# Side-chain swaps in a minibinder against a Nitratireductor porin

The target, a porin family protein from Nitratireductor sp., possibly one domain of it: MRSLMLLFAGMLCATSAAHAADHDLSGPISPEQGKSSFSWTGAYIGATYAKNSIVDFDPTFILGPTTFTGGVQKLGVHAGYQIDMGRFSLGAEYEYMPLDMQFVDKGGIGPIPVYVEDAHALRARLGLNVDRVQIYGLAGMTYYKVNVGFADWKPNVGVGFDVAVTDHIILGAQYAHGWYNEFDGQPFEGKFDQYSVRLGYKF

The starting binder, 80 residues long: DKTDKRVDLLMDLLKGKSAKEAHHVVVFLDLSEEEREKVIKRLAKRYGIEEKKTKMALAMKPNPEYAEEAEEIKKKLEAL

Predicted structure:
């Protein structure tokens, strides 16, 4: 949690520095030749290191109403494509997260042999471009699989930022929030939170 | 076969118990994989609940409050 706040503060500082650094201040007789402005357009692929947590309440659990929790840090992957339209970029992104996140019964009996095995997220991405920095929002659906046979698609939203540290290497941080008021036809109520850092390659 | 007889006896011994009581009792029992699959189907059918829910409930740890009740049933199953 503190690490994500430090990353957010660093983002603001990096944005200011990137903005200042990107301005061409060369003299009038020798303007920068290249030129070349970075474009967010294209495919990208990368690694996602995430702190994942879930809270799931089952009011009809056979052994009595029960809250289950889980938390895990895992390395996943993401891939996407976006189109740079100048001030904005629009895209789509897929993420795979191998959770293997064991549920813990909040009632105090400890871990149980029930796991969220993995998650597959499909998200639309809308970014605001500031030089080599993009601040973006996400909205989409994530498919969660549980080892005892429950699986469903549930909505999620997110926010994040990316910094193109080279024309190809992208560093980023992201927060995503998922929720549900039922799951796989069951009256499960829950939420899923993900804080991540990302390292990507843009083609 | 012996698996079917043990499952039948177990289901008879659980007669009259609530879904909560029956599932708590079965959590204590050391069932073979084949027995477990059959018991999951029979419990789910008896109480009108999904097999996935019974499967999840039977994966929980035993609750000591049901230990004596479960031991009585375990002894009767062992006598078979």

Our site on the target is mostly loops. It includes the greasy stretches Phe61 to Leu63 and Ile109 to Val114, along with strand residues such as Phe150 and the polar Asp58, Asp184 and Gln186.

Every structure here is predicted, and every effect comes from comparing computed interfaces, with nothing measured. Each design is compared with the best so far, the incumbent. We begin with the starting binder, which the model cannot reliably place on the target.

## Lysine 52 to methionine, threonine 54 to serine

These swaps in the binder's fourth helix are computed to be unfavorable. One removes a positive charge and the other a methyl group. With no dependable placement before or after, contacts cannot tell us why.

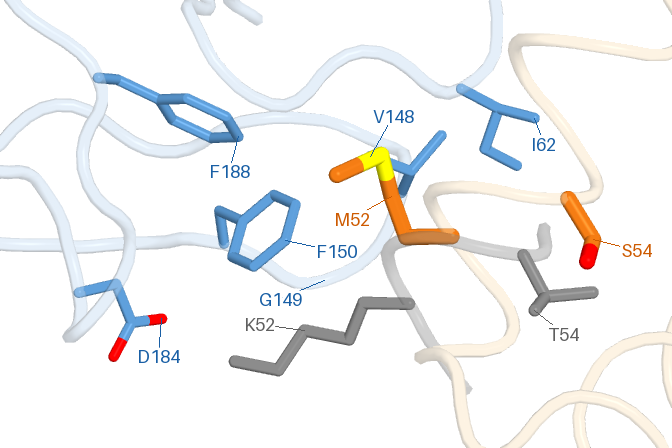
Lysine 52 to methionine and threonine 54 to serine near target Ile62, Phe150 and Asp184, with old side chains gray, new ones orange and target residues blue. The close-ups each come from a single predicted structure, whose polar contacts are dashed; a bond that most other predictions lack is treated as absent in the text.

## Alanine 59 to phenylalanine, lysine 61 to tyrosine

Together, the two aromatics are predicted to strengthen binding, and a defined complex appears. Binder Phe59, in the fourth helix, rests on target Pro113, Val114 and Val148. In the following loop, binder Tyr61 lies along target Ile109 to Ile112 and hydrogen bonds to the Pro111 backbone. Rings plausibly suit this nonpolar surface, though we cannot divide the credit. This design becomes the incumbent.

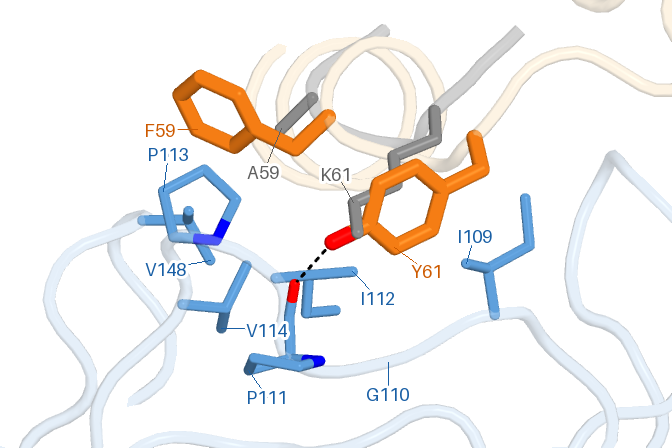
Alanine 59 to phenylalanine and lysine 61 to tyrosine beside target Ile109 to Val114 and Val148.

## Phenylalanine 59 to leucine

This swap is predicted to be neutral. Leucine keeps the ring's contacts with target Pro113 and Val114 but misses Val148, so that extra reach seems dispensable. The incumbent keeps phenylalanine.

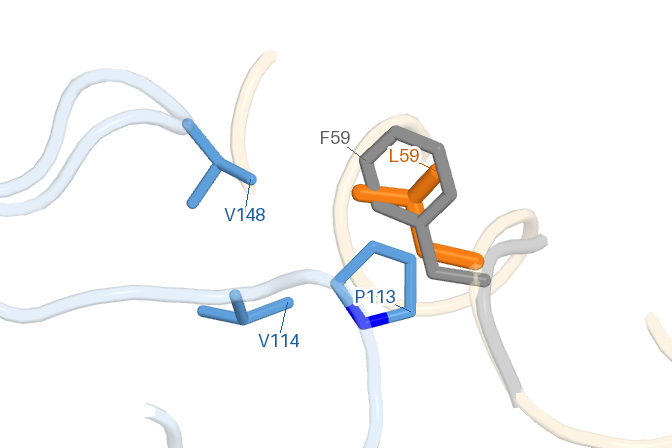
Phenylalanine 59 to leucine beside target Pro113, Val114 and Val148.

## Lysine 52 to arginine

Predicted affinity increases with arginine. The binder's lysine already leans on target Gly149 and Phe150 and forms a salt bridge with Asp184. Arginine keeps the bridge and the Phe150 contact, and adds hydrogen bonds to the backbones of Gly149 and Asp184. Its broad guanidinium group offers more donors, which probably explains the gain, even as binder Lys53 slips off target Phe150. We carry Arg52 forward.

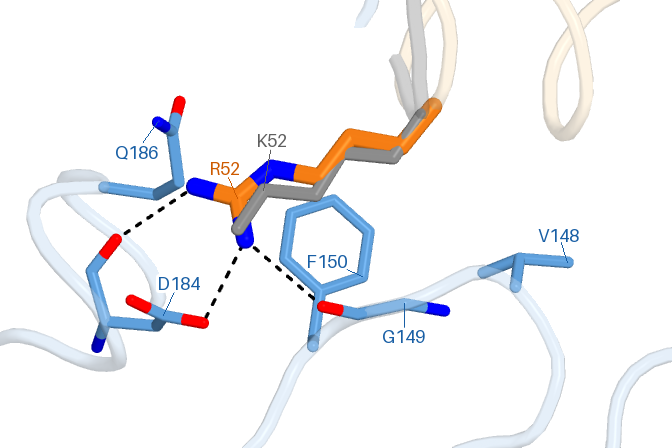
Lysine 52 to arginine among target Gly149, Phe150, Asp184 and Gln186.

## Lysine 53 to glutamate, lysine 55 to methionine

By the model, this design is much less likely to bind, and its placement becomes uncertain. In the incumbent's fourth helix, Lys53 touches and hydrogen bonds to target Gln186, while Lys55 only grazes target Val148. Reversing a charge near the target's Asp58 is the likelier culprit, but neither swap is isolated.

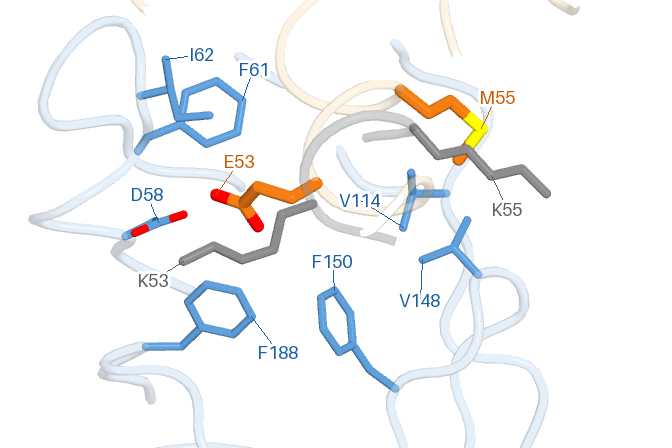
Lysine 53 to glutamate and lysine 55 to methionine near target Asp58, Val148 and Phe150.

## Phenylalanine 59 to methionine

Methionine leaves predicted affinity essentially unchanged. It covers target Pro113, Val114 and Val148, as the ring does, and binder Lys55 settles against Val148. The patch appears to accept various sizeable nonpolar side chains, aromatic or otherwise. Phenylalanine stays.

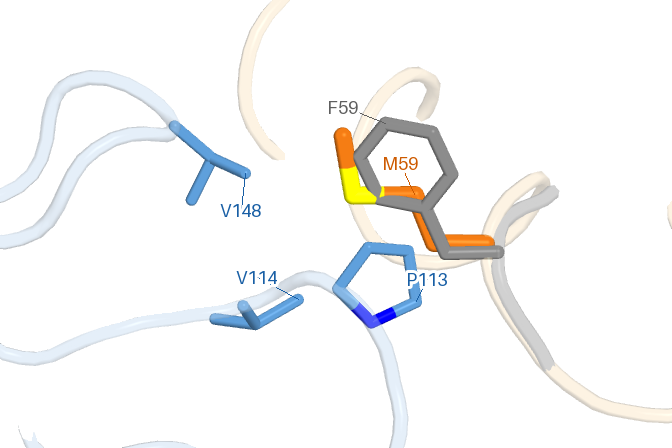
Phenylalanine 59 to methionine against target Pro113, Val114 and Val148.

## Lysine 53 to arginine, alanine 57 to isoleucine

The pair is predicted to be strongly deleterious, leaving no trustworthy complex. Arginine preserves the charge of the lysine that bonds to target Gln186. Binder Ala57, one helical turn along, nestles against target Phe61, Ile62 and Leu63, where bulky isoleucine may not fit. This design alone cannot separate the two effects.

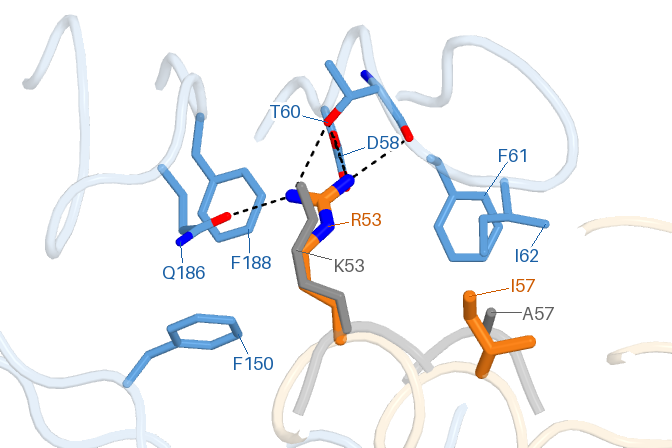
Lysine 53 to arginine and alanine 57 to isoleucine near target Asp58, Phe61, Ile62 and Gln186.

## Methionine 60 to isoleucine

This single swap is predicted to weaken binding sharply, and the model loses track of where the binder sits. From its loop, binder Met60 reaches among target Phe61, Leu63, Phe68, Asp105 and Ile112. Isoleucine is also hydrophobic, but shorter and branched near the backbone. The pocket probably needs methionine's length and flexibility.

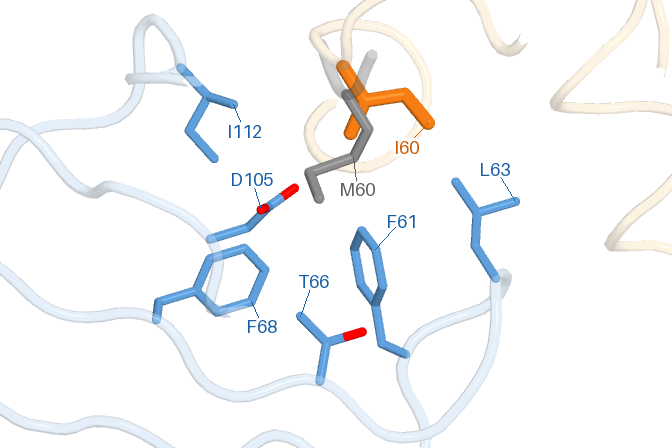
Methionine 60 to isoleucine among target Phe61, Leu63, Phe68, Asp105 and Ile112.

## Histidine 23 to glutamate, methionine 56 to glycine

The combination is computed to be highly unfavorable, with no settled placement. Binder His23, in the second helix, touches target Ile62, and binder Met56, in the fourth, contacts target Phe61, Phe68, Phe103 and Val114. Glutamate brings charge to a greasy neighbor, while glycine removes the packing and can loosen a helix. Either could be responsible.

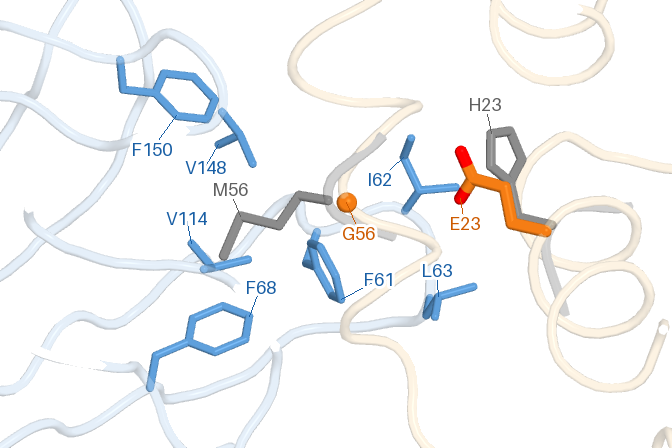
Histidine 23 to glutamate and methionine 56 to glycine, overlaid on the earlier design's pose near target Phe61, Ile62, Phe68 and Val114.

## Methionine 56 to valine

With valine, the design is more likely to bind, by the model. The smaller side chain keeps target Phe61 and Val114, gives up Phe68 and Phe103, and picks up Val148, which binder Phe59 releases. Meanwhile binder Lys53 gains a salt bridge with target Asp58. A compact nonpolar residue may let the helix seat better. Val56 joins the incumbent.

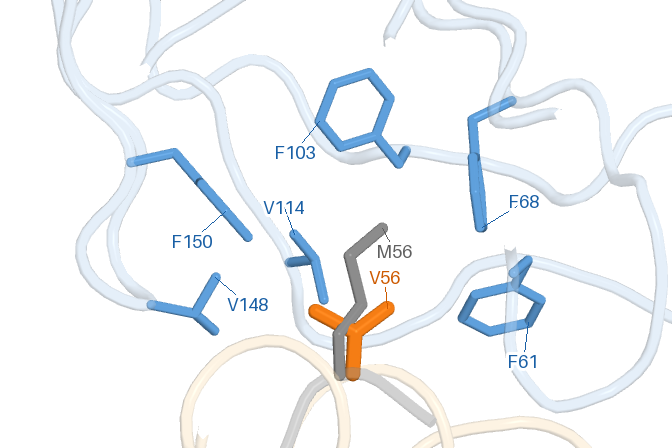
Methionine 56 to valine among target Phe61, Phe68, Phe103, Val114 and Val148.

## Glutamate 50 to serine, tyrosine 61 to phenylalanine

Predicted affinity decreases steeply with these loop swaps, although the binder still docks. Binder Glu50 hydrogen bonds to target Gln186, which serine merely brushes. Without its hydroxyl, the binder's ring at 61 loses the bond to the target's Pro111 backbone and its packing against Pro111 and Ile112, retaining Ile109 and Gly110. Both losses may contribute, and new packing between binder Arg52 and target Gly149 does not compensate.

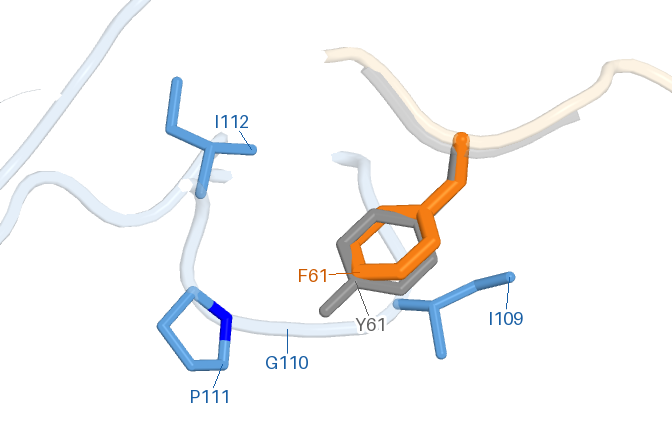
Tyrosine 61 to phenylalanine beside target Ile109, Gly110, Pro111 and Ile112.

## Arginine 52 to glutamine, lysine 53 to asparagine

These two amides are predicted to weaken binding greatly, and no reliable arrangement remains. In the incumbent, Arg52 pairs with target Asp184, while Lys53 pairs with target Asp58 and hydrogen bonds to Thr60 and Gln186. Shorter, neutral side chains can hydrogen bond but cannot form those salt bridges, a plausible reason for the drop.

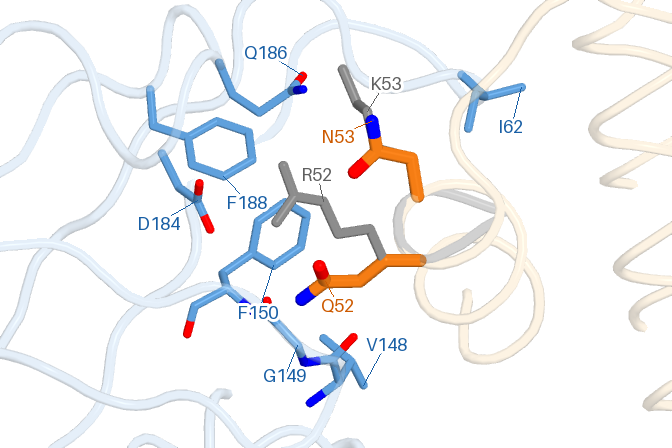
Arginine 52 to glutamine and lysine 53 to asparagine, overlaid on the earlier design's pose near target Phe150, Asp184 and Gln186.

## Isoleucine 49 to valine, lysine 53 to arginine

The two swaps are predicted to be beneficial. In the loop before the binder's fourth helix, valine touches target Ile62 just as isoleucine does. Binder Arg53 keeps the salt bridge to target Asp58 and the hydrogen bonds to Thr60 and Gln186, gaining a bond to the Thr60 backbone while losing its packing against Gln186. That new bond may help, but the credit belongs to the pair, and both enter the incumbent.

Looking back, Ile57 now seems the likelier problem in the earlier design with Arg53, although the background has since changed.

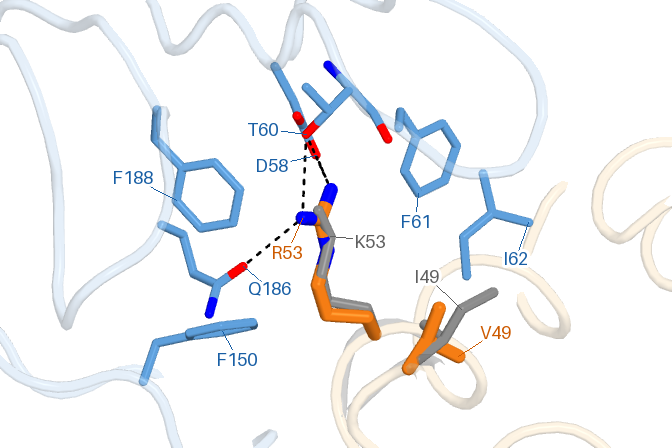
Isoleucine 49 to valine and lysine 53 to arginine near target Asp58, Thr60, Ile62 and Gln186.

## Leucine 80 to isoleucine

The computed effect on binding is negligible. Neither side chain, at the very end of the binder, makes lasting contact with the target. We keep leucine.

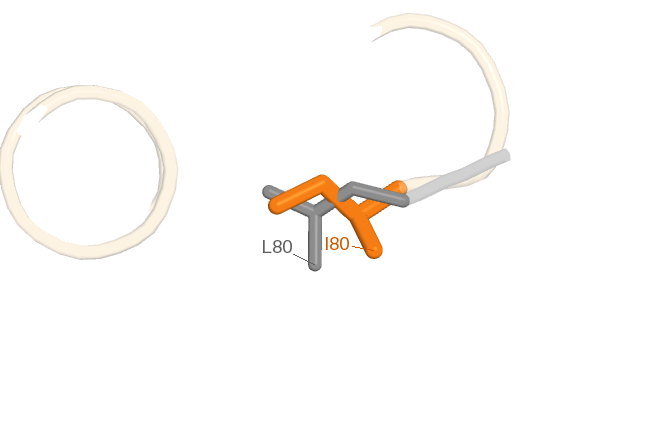
Leucine 80 to isoleucine, with no target residue close enough to draw.

## Threonine 54 to tyrosine, methionine 60 to valine

Here the model finds binding far less likely and cannot place the binder with assurance. Binder Thr54 only skims target Ile62, and tyrosine adds considerable bulk. Valine shortens the binder side chain that reaches target Phe68 and Ile112. That echoes the isoleucine result at 60, though the tyrosine may do its own harm.

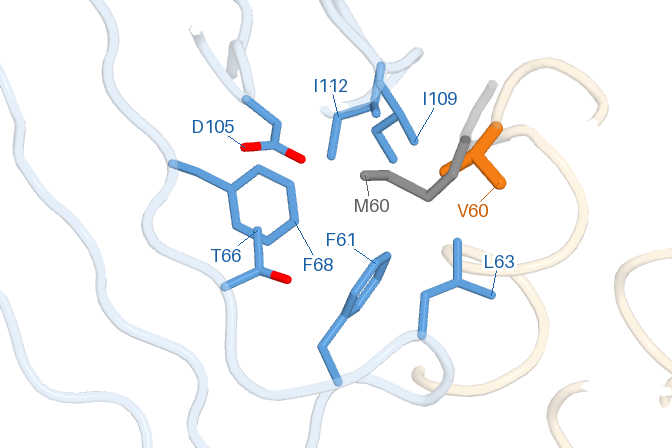
Methionine 60 to valine among target Phe61, Leu63, Phe68 and Ile112.

## Alanine 57 to tyrosine, tyrosine 61 to phenylalanine

These swaps are computed to be very unfavorable, and the docking becomes ambiguous. A large ring replaces the binder's methyl group against target Phe61 to Leu63, and the hydroxyl that bonds to target Pro111 disappears. Crowding and a lost anchor are both plausible, and we cannot apportion them.

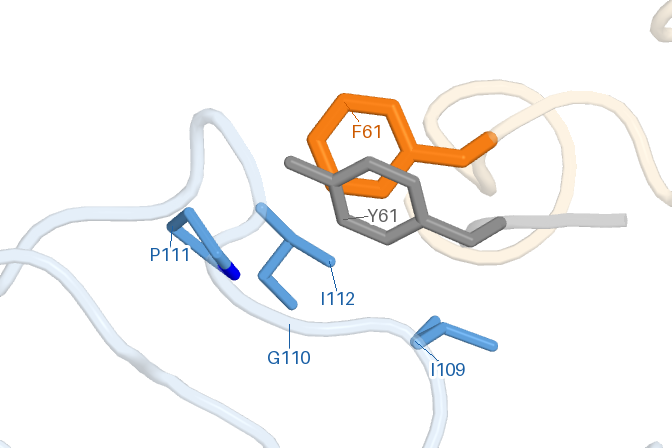
Tyrosine 61 to phenylalanine along target Ile109 to Ile112.

## Arginine 52 to methionine, tyrosine 61 to lysine

Predicted affinity falls a long way, and the complex is no longer well defined. Methionine cannot reproduce binder Arg52's salt bridge to target Asp184 or its backbone hydrogen bonds. Lysine, the binder's starting residue at 61, replaces the ring lying along target Ile109 to Ile112. Two likely anchors go at once.

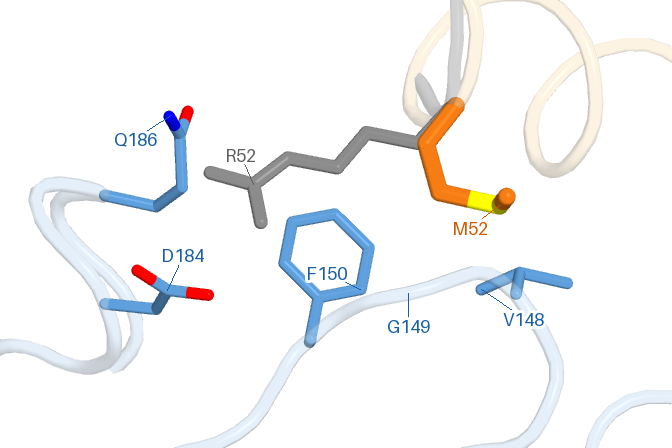
Arginine 52 to methionine, overlaid on the earlier design's pose near target Gly149, Phe150 and Asp184.

## Arginine 52 to histidine, valine 56 to leucine

This design is predicted to bind much more weakly, with no clear position on the target. Histidine is shorter than arginine and mostly uncharged, so it is a poor partner for target Asp184. Leucine changes the shape that binder Val56 presents to target Phe61, Val114 and Val148. The longer methionine is tolerated there in earlier designs, so size alone is an unconvincing explanation.

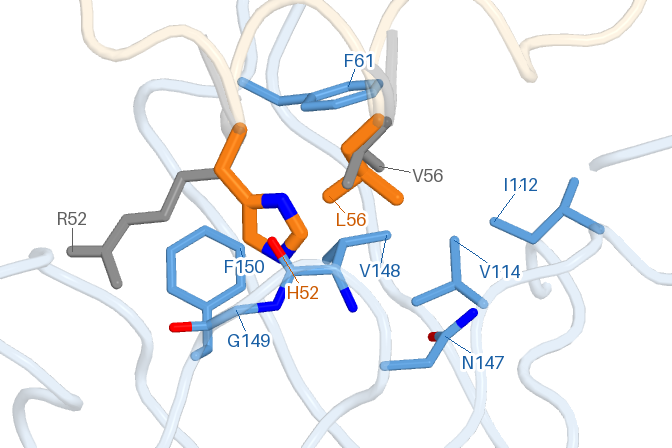
Arginine 52 to histidine and valine 56 to leucine, overlaid on the earlier design's pose near target Phe61, Val114, Val148 and Phe150.

## What this target wants

The best design overall carries Val49, Arg52, Arg53, Val56, Phe59 and Tyr61: DKTDKRVDLLMDLLKGKSAKEAHHVVVFLDLSEEEREKVIKRLAKRYGVEERRTKVALFMYPNPEYAEEAEEIKKKLEAL

It is predicted to bind far better than the start, through an interface the model defines confidently.

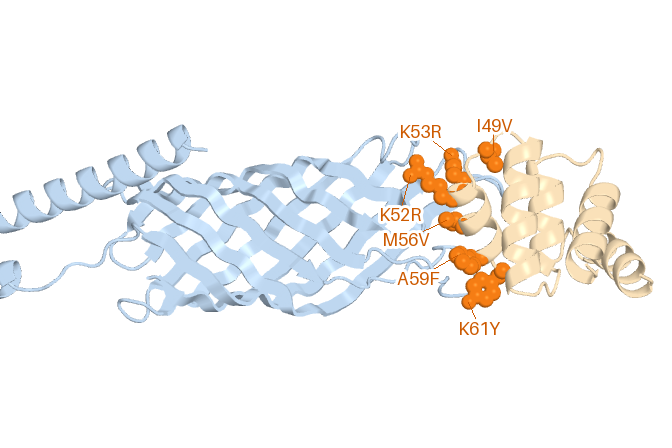
The whole final complex, with the target pale blue, the binder pale orange and side chains that differ from the start as orange spheres.

The predictions favor a binder whose fourth helix and flanking loops carry the interface. On the polar side, they favor arginine at 52 for target Asp184 and the nearby backbone, and a positive residue at 53 for target Asp58, Thr60 and Gln186. Binder Glu50 also bonds to Gln186.

On the greasy side, they favor compact valine at 56, small alanine at 57 and long, flexible methionine at 60, all around target Phe61. Position 59 accepts phenylalanine, leucine or methionine beside target Pro113, while tyrosine at 61 offers both a ring and a hydroxyl to the target's Pro111 loop. Binder Lys20, His23, His24 and Val49 complete the contacts around target Ile62 and Leu63.

The clearest thing to avoid, by the model, is isoleucine in place of methionine at 60. Paired swaps also warn, less certainly, against valine there, losing the positive charges at 52 and 53, glycine at 56, bulk at 57 and removing the hydroxyl at 61.